Nanobody design against an XRE-family transcriptional regulator

The target is a transcriptional regulator with an XRE-family HTH domain from Actinomycetes, possibly one domain of a longer protein.

Target sequence: MADAPSPALSPEETGVDGLSQFGARVREFRKARGLTQHQLAETAGIDRKTINRIENTRYSPTLTNVFAIADALEIPANKLL

Starting nanobody, numbered sequentially along the chain: QVQLQESGGGLVQPGGSLRLSCAASGSTSSINYMGWYRQVPGKERELVATISRKGRTNFADSARGRFTISRGNAKNTVYLQMNNLKPEDTAVYYCWSVSYSDIYGHTWGQGTQVTVSS

Computed backbone of the complex, before any changes:
């Protein structure tokens, strides 16, 4: 009955805004570590074009992408979400 | 809090070598990446090399093949071995670190001057 007593985010934050926030976080964590998109892509085992598209909100990452990026950055995946 | 102390800078002739050291102290268990940036007056700081806690290394194109980066295990010390130095390598070299979950929590050392001149 009280299945949503504590809504996590507004609809904007879970939609396109959520994807843009994820992409921005990937970029910021990557840059903070001194990595180019190419270097992050190689470490994560993801195509460089896909990393660019994720950062620029032109591609919705798969869960596999999320975990691979987090592992490459050496952070918990929840820091990207 | 993390504190970084650089050493090893100095004057060297072209073709020479220098080894920079950076010792981290304080809350060092939170350090995720360490490395080196450099700055020529009038220009922005630029990456030279990074090393992660898992030992992954990355280099700027200008450094690749001439510089190596390594870390000491228990002491949280990072070394930059610079070989075949050129006048364009002249800069202030800054050690930096970033914490495990931080987006902008960079810590910088005070910088050490490297001058490559005949």
């Amino acid at each position: 009955m009280a299945d949503a007593p504590s809504p996590a985010l507004s609809p904007e934050e879970t939609g396109v805004d959520g994807l843009s926030q994820f992409g921005a976080r990937v970029r910021e964590f990557r840059k903070a570590r001194g990595l180019t998109q190419h270097q992050l892509a190689e470490t994560a085992g993801i195509d460089r074009k896909t990393i660019n598209r994720i950062e620029n909100t032109r591609y919705s990452p798969t869960l596999t992408n999320v975990f691979a990026i987090a592992d490459a950055l050496e952070i918990p995946a929840n820091k990207l979400l | 809090q993390v504190q970084l102390q650089e050493s090893g800078g100095g004057l060297v002739q072209p073709g020479g070598s220098l080894r920079l050291s950076c010792a981290a102290s304080g809350s060092t268990s939170s350090i995720n990446y360490m490395g080196w940036y450099r700055q020529v007056p009038g220009k922005e700081r630029e990456l030279v090399a990074t090393i992660s806690r898992k030992g992954r290394t990355n280099f700027a194109d200008s450094a690749r093949g001439r510089f190596t980066i390594s870390r000491g295990n228990a002491k949280n010390t990072v070394y930059l071995q610079m070989n075949n130095l050129k006048p364009e390598d002249t800069a202030v070299y800054y050690c930096w670190s970033v914490s495990y979950s931080d987006i902008y929590g960079h810590t910088w050392g005070q910088g050490t001057q490297v001058t490559v001149s005949s």

All structures and effects described here come from computational prediction, not measurement, and real binding may differ.

The first mutant combines N32R and S52T, and its predicted binding is much weaker. In the baseline, the best design so far, the binder's Asn32 in CDR1 hydrogen-bonds to target Arg33 and the backbone of Glu74, while Ser52 in CDR2 bonds to Glu74. The mutant has no reliable placement on the target. A long, positive side chain beside target Arg33 may be repelled, and threonine's extra methyl may crowd the Glu74 bond.

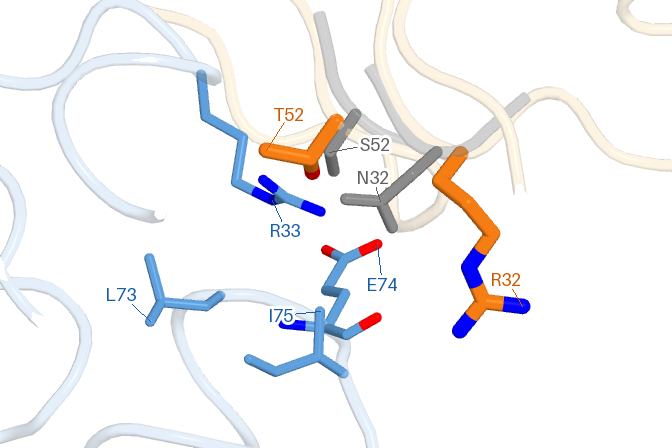
N32R and S52T laid onto the baseline pose, with old side chains in gray, new ones in orange, and target Arg33, Leu73, Glu74 and Ile75 in blue. These views use one predicted model apiece and draw its polar contacts as dashes; the description keeps to bonds found in a majority of the models.

K54L with R56S is predicted to destabilize the complex severely. Both original CDR2 residues form salt bridges with target Asp71, and Arg56 also pairs with Glu74 and rests against Thr43. The swaps strip positive charge from beside this acidic patch, which may be why no dependable pose emerges.

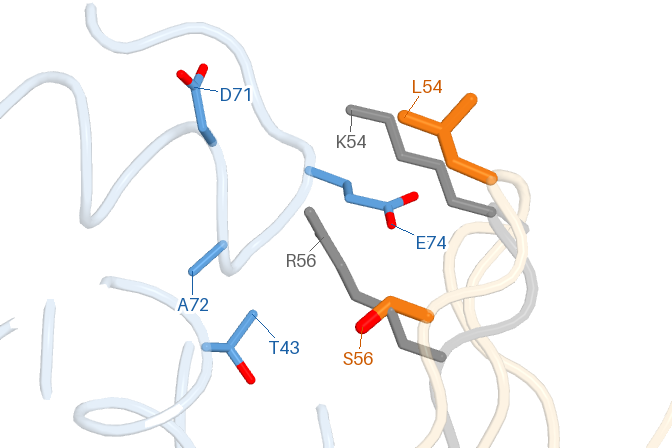
K54L and R56S near target Thr43, Asp71 and Glu74.

Pairing K54L with R56T also ranks far lower, with the docking again uncertain. Threonine, like serine, is short and neutral, so it cannot replace the salt bridges. Both mutants contain Leu54, leaving the two positions' contributions unresolved.

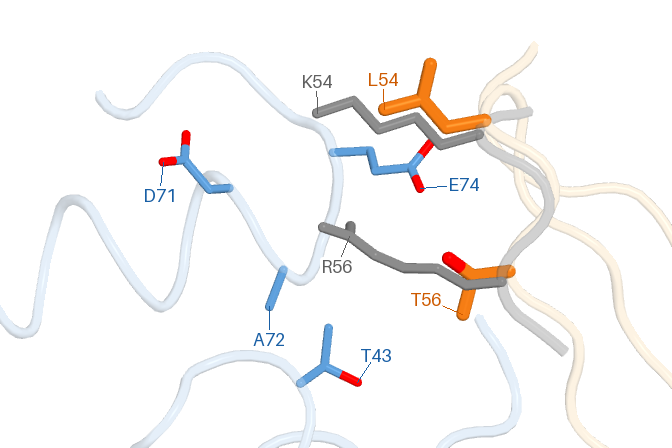
K54L and R56T beside target Thr43, Asp71 and Glu74.

A mutant carrying R56W, W96F, V98I and Y104N is predicted to bind worse. It replaces the charged Arg56 and, in CDR3, changes the residues lying against target Ala32 and Arg33 and the tyrosine bonded to Glu28. Without a trustworthy pose, the cause cannot be assigned.

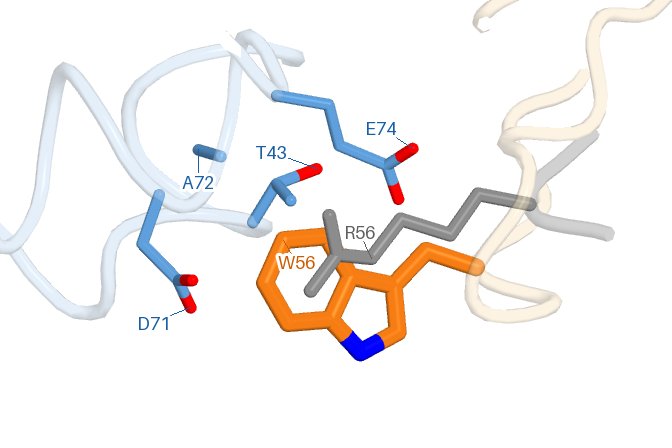
R56W with target Thr43, Asp71, Ala72 and Glu74.

With V98D and Y100P, predicted binding is weaker and the binder finds no settled position. Originally Val98 lies against target Arg33, and the backbone of Tyr100 hydrogen-bonds to it. Aspartate could in principle pair with arginine, but it gives up nonpolar surface, and proline may bend the loop away.

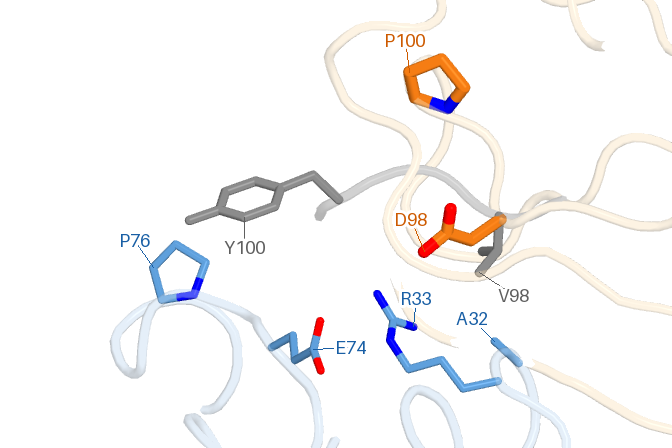
V98D and Y100P laid onto the baseline pose near target Ala32, Arg33, Glu74 and Pro76.

Together, Y33F, V98I and Y104S are predicted to stabilize the complex. Losing its hydroxyl costs binder residue 33 a bond to the target's Ala72 backbone, but the ring stays against target Arg33 and now meets Leu35. The larger Ile98 covers target Ala32 as well as Arg33, and binder Asn32 gains a bond to the Leu73 backbone. Ser104 gives up the Glu28 contact and only grazes Ala32. Better nonpolar packing plausibly outweighs the lost polar contacts. All three swaps enter the baseline.

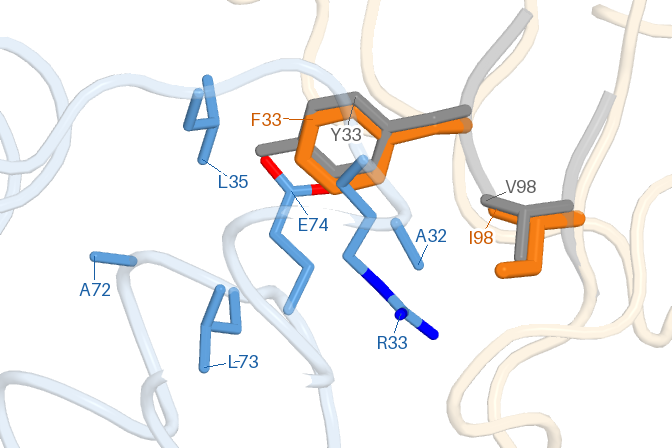
Y33F and V98I among target Ala32, Arg33, Leu35, Ala72 and Leu73.

F33M, Y100H, D102R and H106Q rank far lower as a group, and their pose is unreliable. Flexible methionine replaces the binder's ring against target Arg33 and Leu35, and glutamine replaces the histidine bonded to the Ala32 backbone. Binder Tyr100 has only glancing contacts to lose, but Asp102 bonds to target Arg33 through its backbone, so an arginine there may bring like charges together.

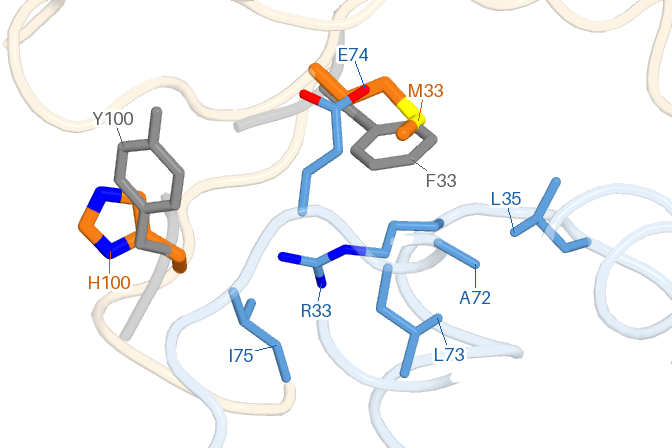
F33M and Y100H near target Arg33, Leu35, Glu74 and Ile75.

The T50Q and R56F mutant is predicted to bind worse. Gln50 bonds to the backbone of target Arg33, which threonine only brushes. Phe56 still rests on target Thr43 but loses arginine's links to Asp71 and Glu74, and binder Asn32 lets go of Leu73. The new bond apparently does not repay these losses.

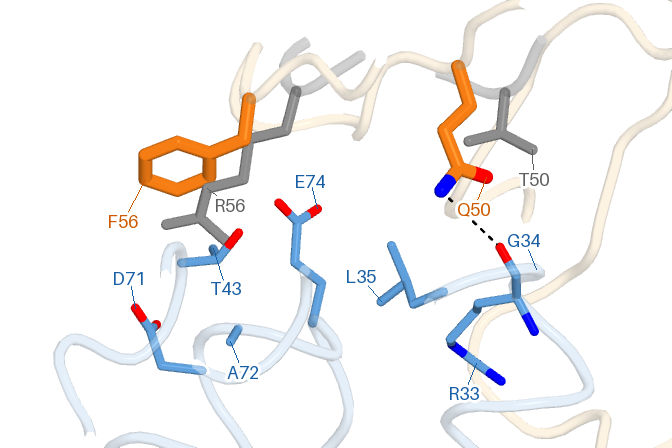
T50Q and R56F with target Arg33, Gly34, Thr43, Asp71 and Glu74.

Predicted binding is far weaker for T50A, S52I and S99V, with no convincing pose. Each swap removes a hydroxyl. Binder Thr50 is barely engaged, and Ser99 bonds to target Arg33 through its backbone, so the likelier problem is Ile52, which puts nonpolar bulk where serine bonds to target Glu74.

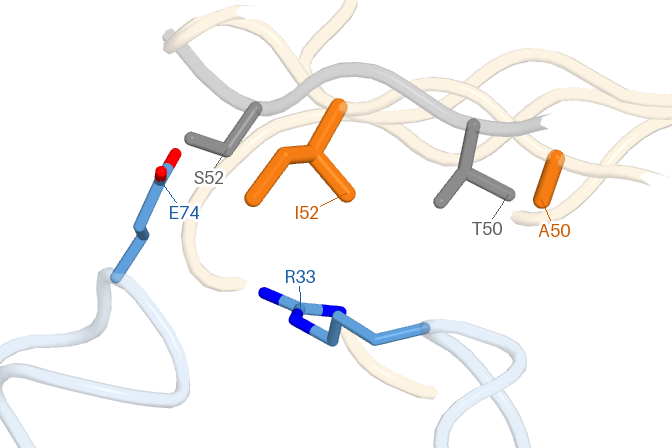
T50A and S52I near target Arg33 and Glu74.

K54R with Y100W ranks higher. Arg54 keeps lysine's salt bridge to target Asp71 and its contacts with Glu74, and adds a hydrogen bond to the Asp71 backbone, as suits arginine's broad, donor-rich tip. Where tyrosine only skims the surface, the larger Trp100 lies against target Pro76 and Lys79. Either gain could account for the result, despite binder Ile98 slipping off target Ala32. Both swaps are carried forward.

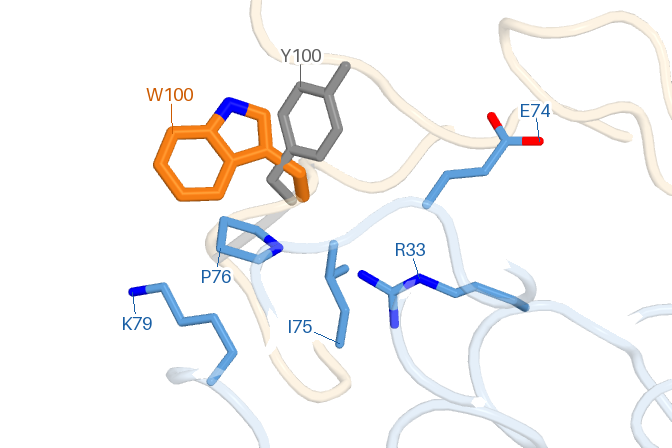
Y100W beside target Arg33, Ile75, Pro76 and Lys79.

Adding F33W, R56N and F59Y is predicted to destabilize the complex. Binder Phe33 now sits against target Arg33 and Leu73; tryptophan instead lies on Arg33 and Leu35 and bonds to the Leu73 backbone. Asn56 bonds to target Glu74 but forfeits the salt bridges and Thr43 packing, a plausible source of the decline. Tyr59 touches target Gln39 as lightly as phenylalanine does.

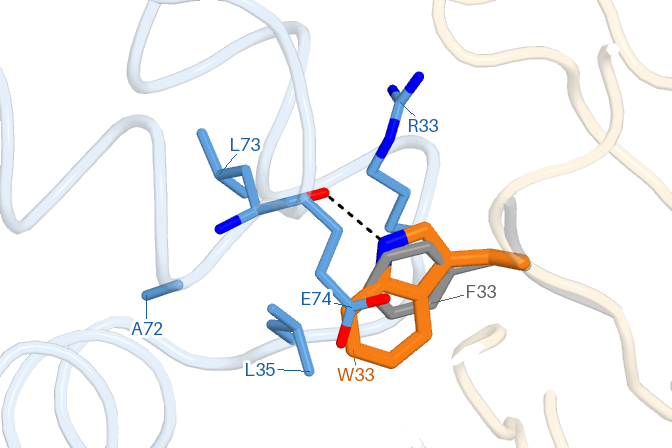
F33W among target Arg33, Leu35, Ala72 and Leu73.

The combination T57I, I98A, S104D and H106Q is predicted to bind much worse and cannot be placed reliably. Binder positions 57 and 104 make little or no contact in the baseline. More likely, alanine leaves a gap where Ile98 meets target Arg33, or glutamine fails to reproduce His106's bond to the Ala32 backbone.

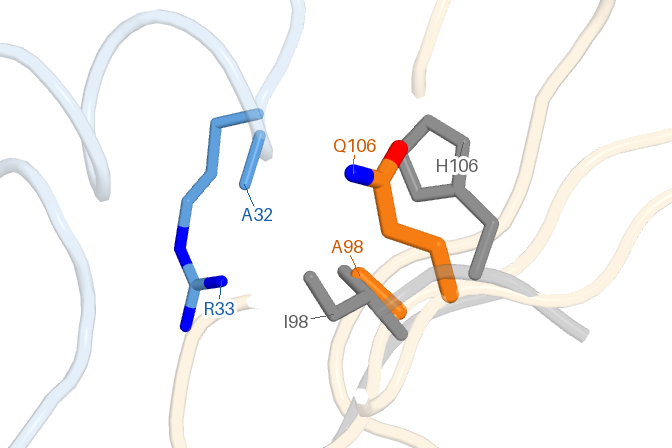
I98A and H106Q next to target Ala32 and Arg33.

For F33V, S52R and W100N, predicted binding is much weaker and the pose is uncertain. The binder loses the rings that cover target Arg33 and Leu73 on one side and Pro76 and Lys79 on the other. Arg52 complements target Glu74 in charge but may be too long for serine's place.

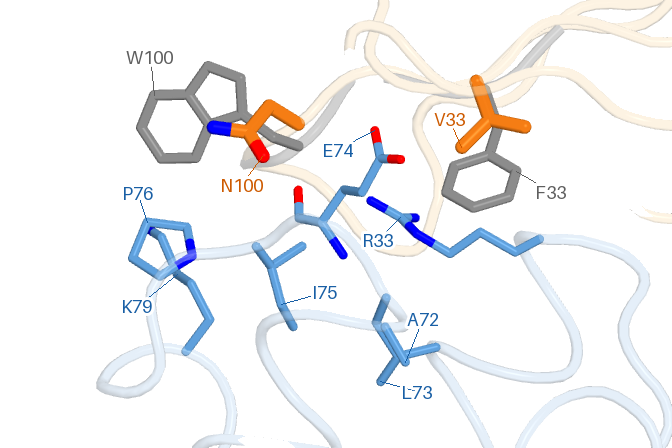
F33V and W100N near target Arg33, Leu73, Pro76 and Lys79.

F33L, T50D, S52G and R54K together rank far lower, without a credible pose. Lys54 is tolerated in earlier baselines, which points toward the other swaps. Leucine lacks the flat face of binder Phe33, aspartate puts charge where Thr50 now rests on target Gly34, and glycine removes the hydroxyl bonded to Glu74.

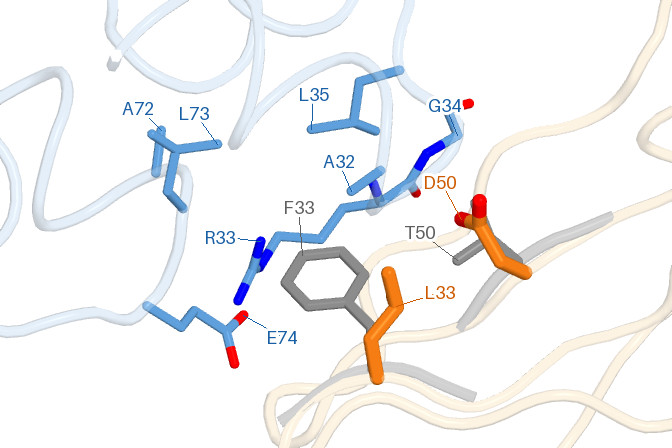
F33L and T50D laid onto the baseline pose near target Arg33, Gly34, Leu35 and Leu73.

F33G plus I98L is predicted to destabilize the complex greatly. Both original side chains press against target Arg33, and the mutant's docking is unresolved. Deleting the ring probably leaves a cavity, though leucine's different branching may also matter.

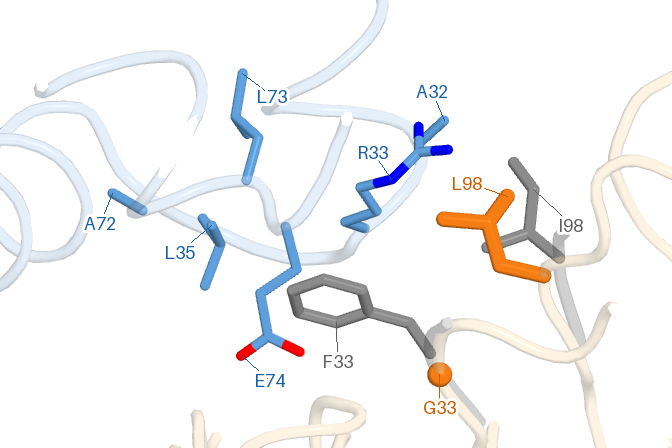
F33G and I98L laid onto the baseline pose around target Ala32, Arg33, Leu35 and Leu73.

The mutant with T57A, W96F, D102S and G105D is predicted to bind better. Binder positions 57 and 105 make no lasting contact before or after, and Ser102 keeps the backbone bond to target Arg33. Phe96 only grazes target Ala32 and Arg33, whereas tryptophan rests against Arg33, and binder Arg56 loses its links to Asp71. These contacts do not explain the gain. All four swaps are kept.

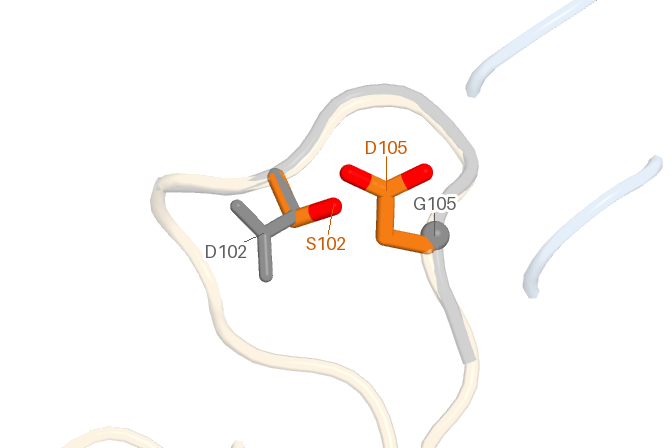
D102S and G105D, with no target residue near enough to be drawn.

This is the best design overall. It ranks far higher than the start, has a confidently predicted interface, and carries Y33F, K54R, T57A, W96F, V98I, Y100W, D102S, Y104S and G105D.

Final sequence: QVQLQESGGGLVQPGGSLRLSCAASGSTSSINFMGWYRQVPGKERELVATISRRGRANFADSARGRFTISRGNAKNTVYLQMNNLKPEDTAVYYCFSISWSSISDHTWGQGTQVTVSS

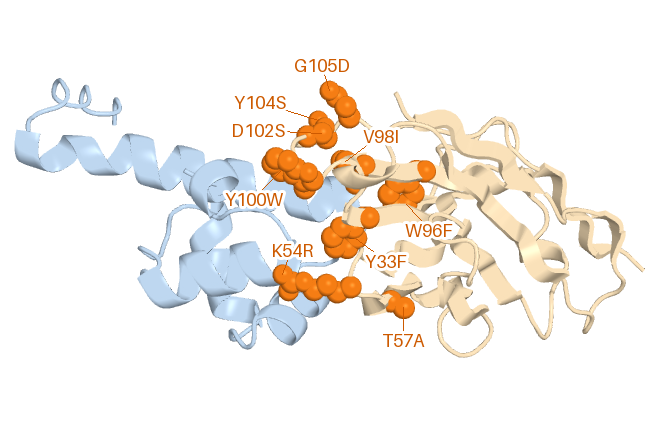
The final complex, with the target in pale blue, the binder in pale orange and side chains that differ from the start as orange spheres.

The predictions favor a binder that surrounds target Arg33, with phenylalanine at binder position 33 and a branched nonpolar residue such as isoleucine at 98. Hydrogen bonds to that arginine come from Asn32, Thr50 and the CDR3 backbone at 99, 102 and 103. The target's acidic Asp71 and Glu74 suit a positive residue at 54, here arginine, and a small hydroxyl at 52. Arg56 is worth keeping, since every mutant replacing it ranks lower, although it ends up only resting against Thr43. Around the edges, the best design places Trp100 on target Pro76 and Lys79, Ile103 on Glu28 and Phe29, His106 on Ala32, and Asn58 on Leu35 and Gln39.

The predictions disfavor losing the ring at binder position 33, replacing Ser52 or His106, removing positive charge from CDR2, and adding arginine close to target Arg33. Every mutant combines several swaps, so these preferences are inferred from combinations and none is established for a single position.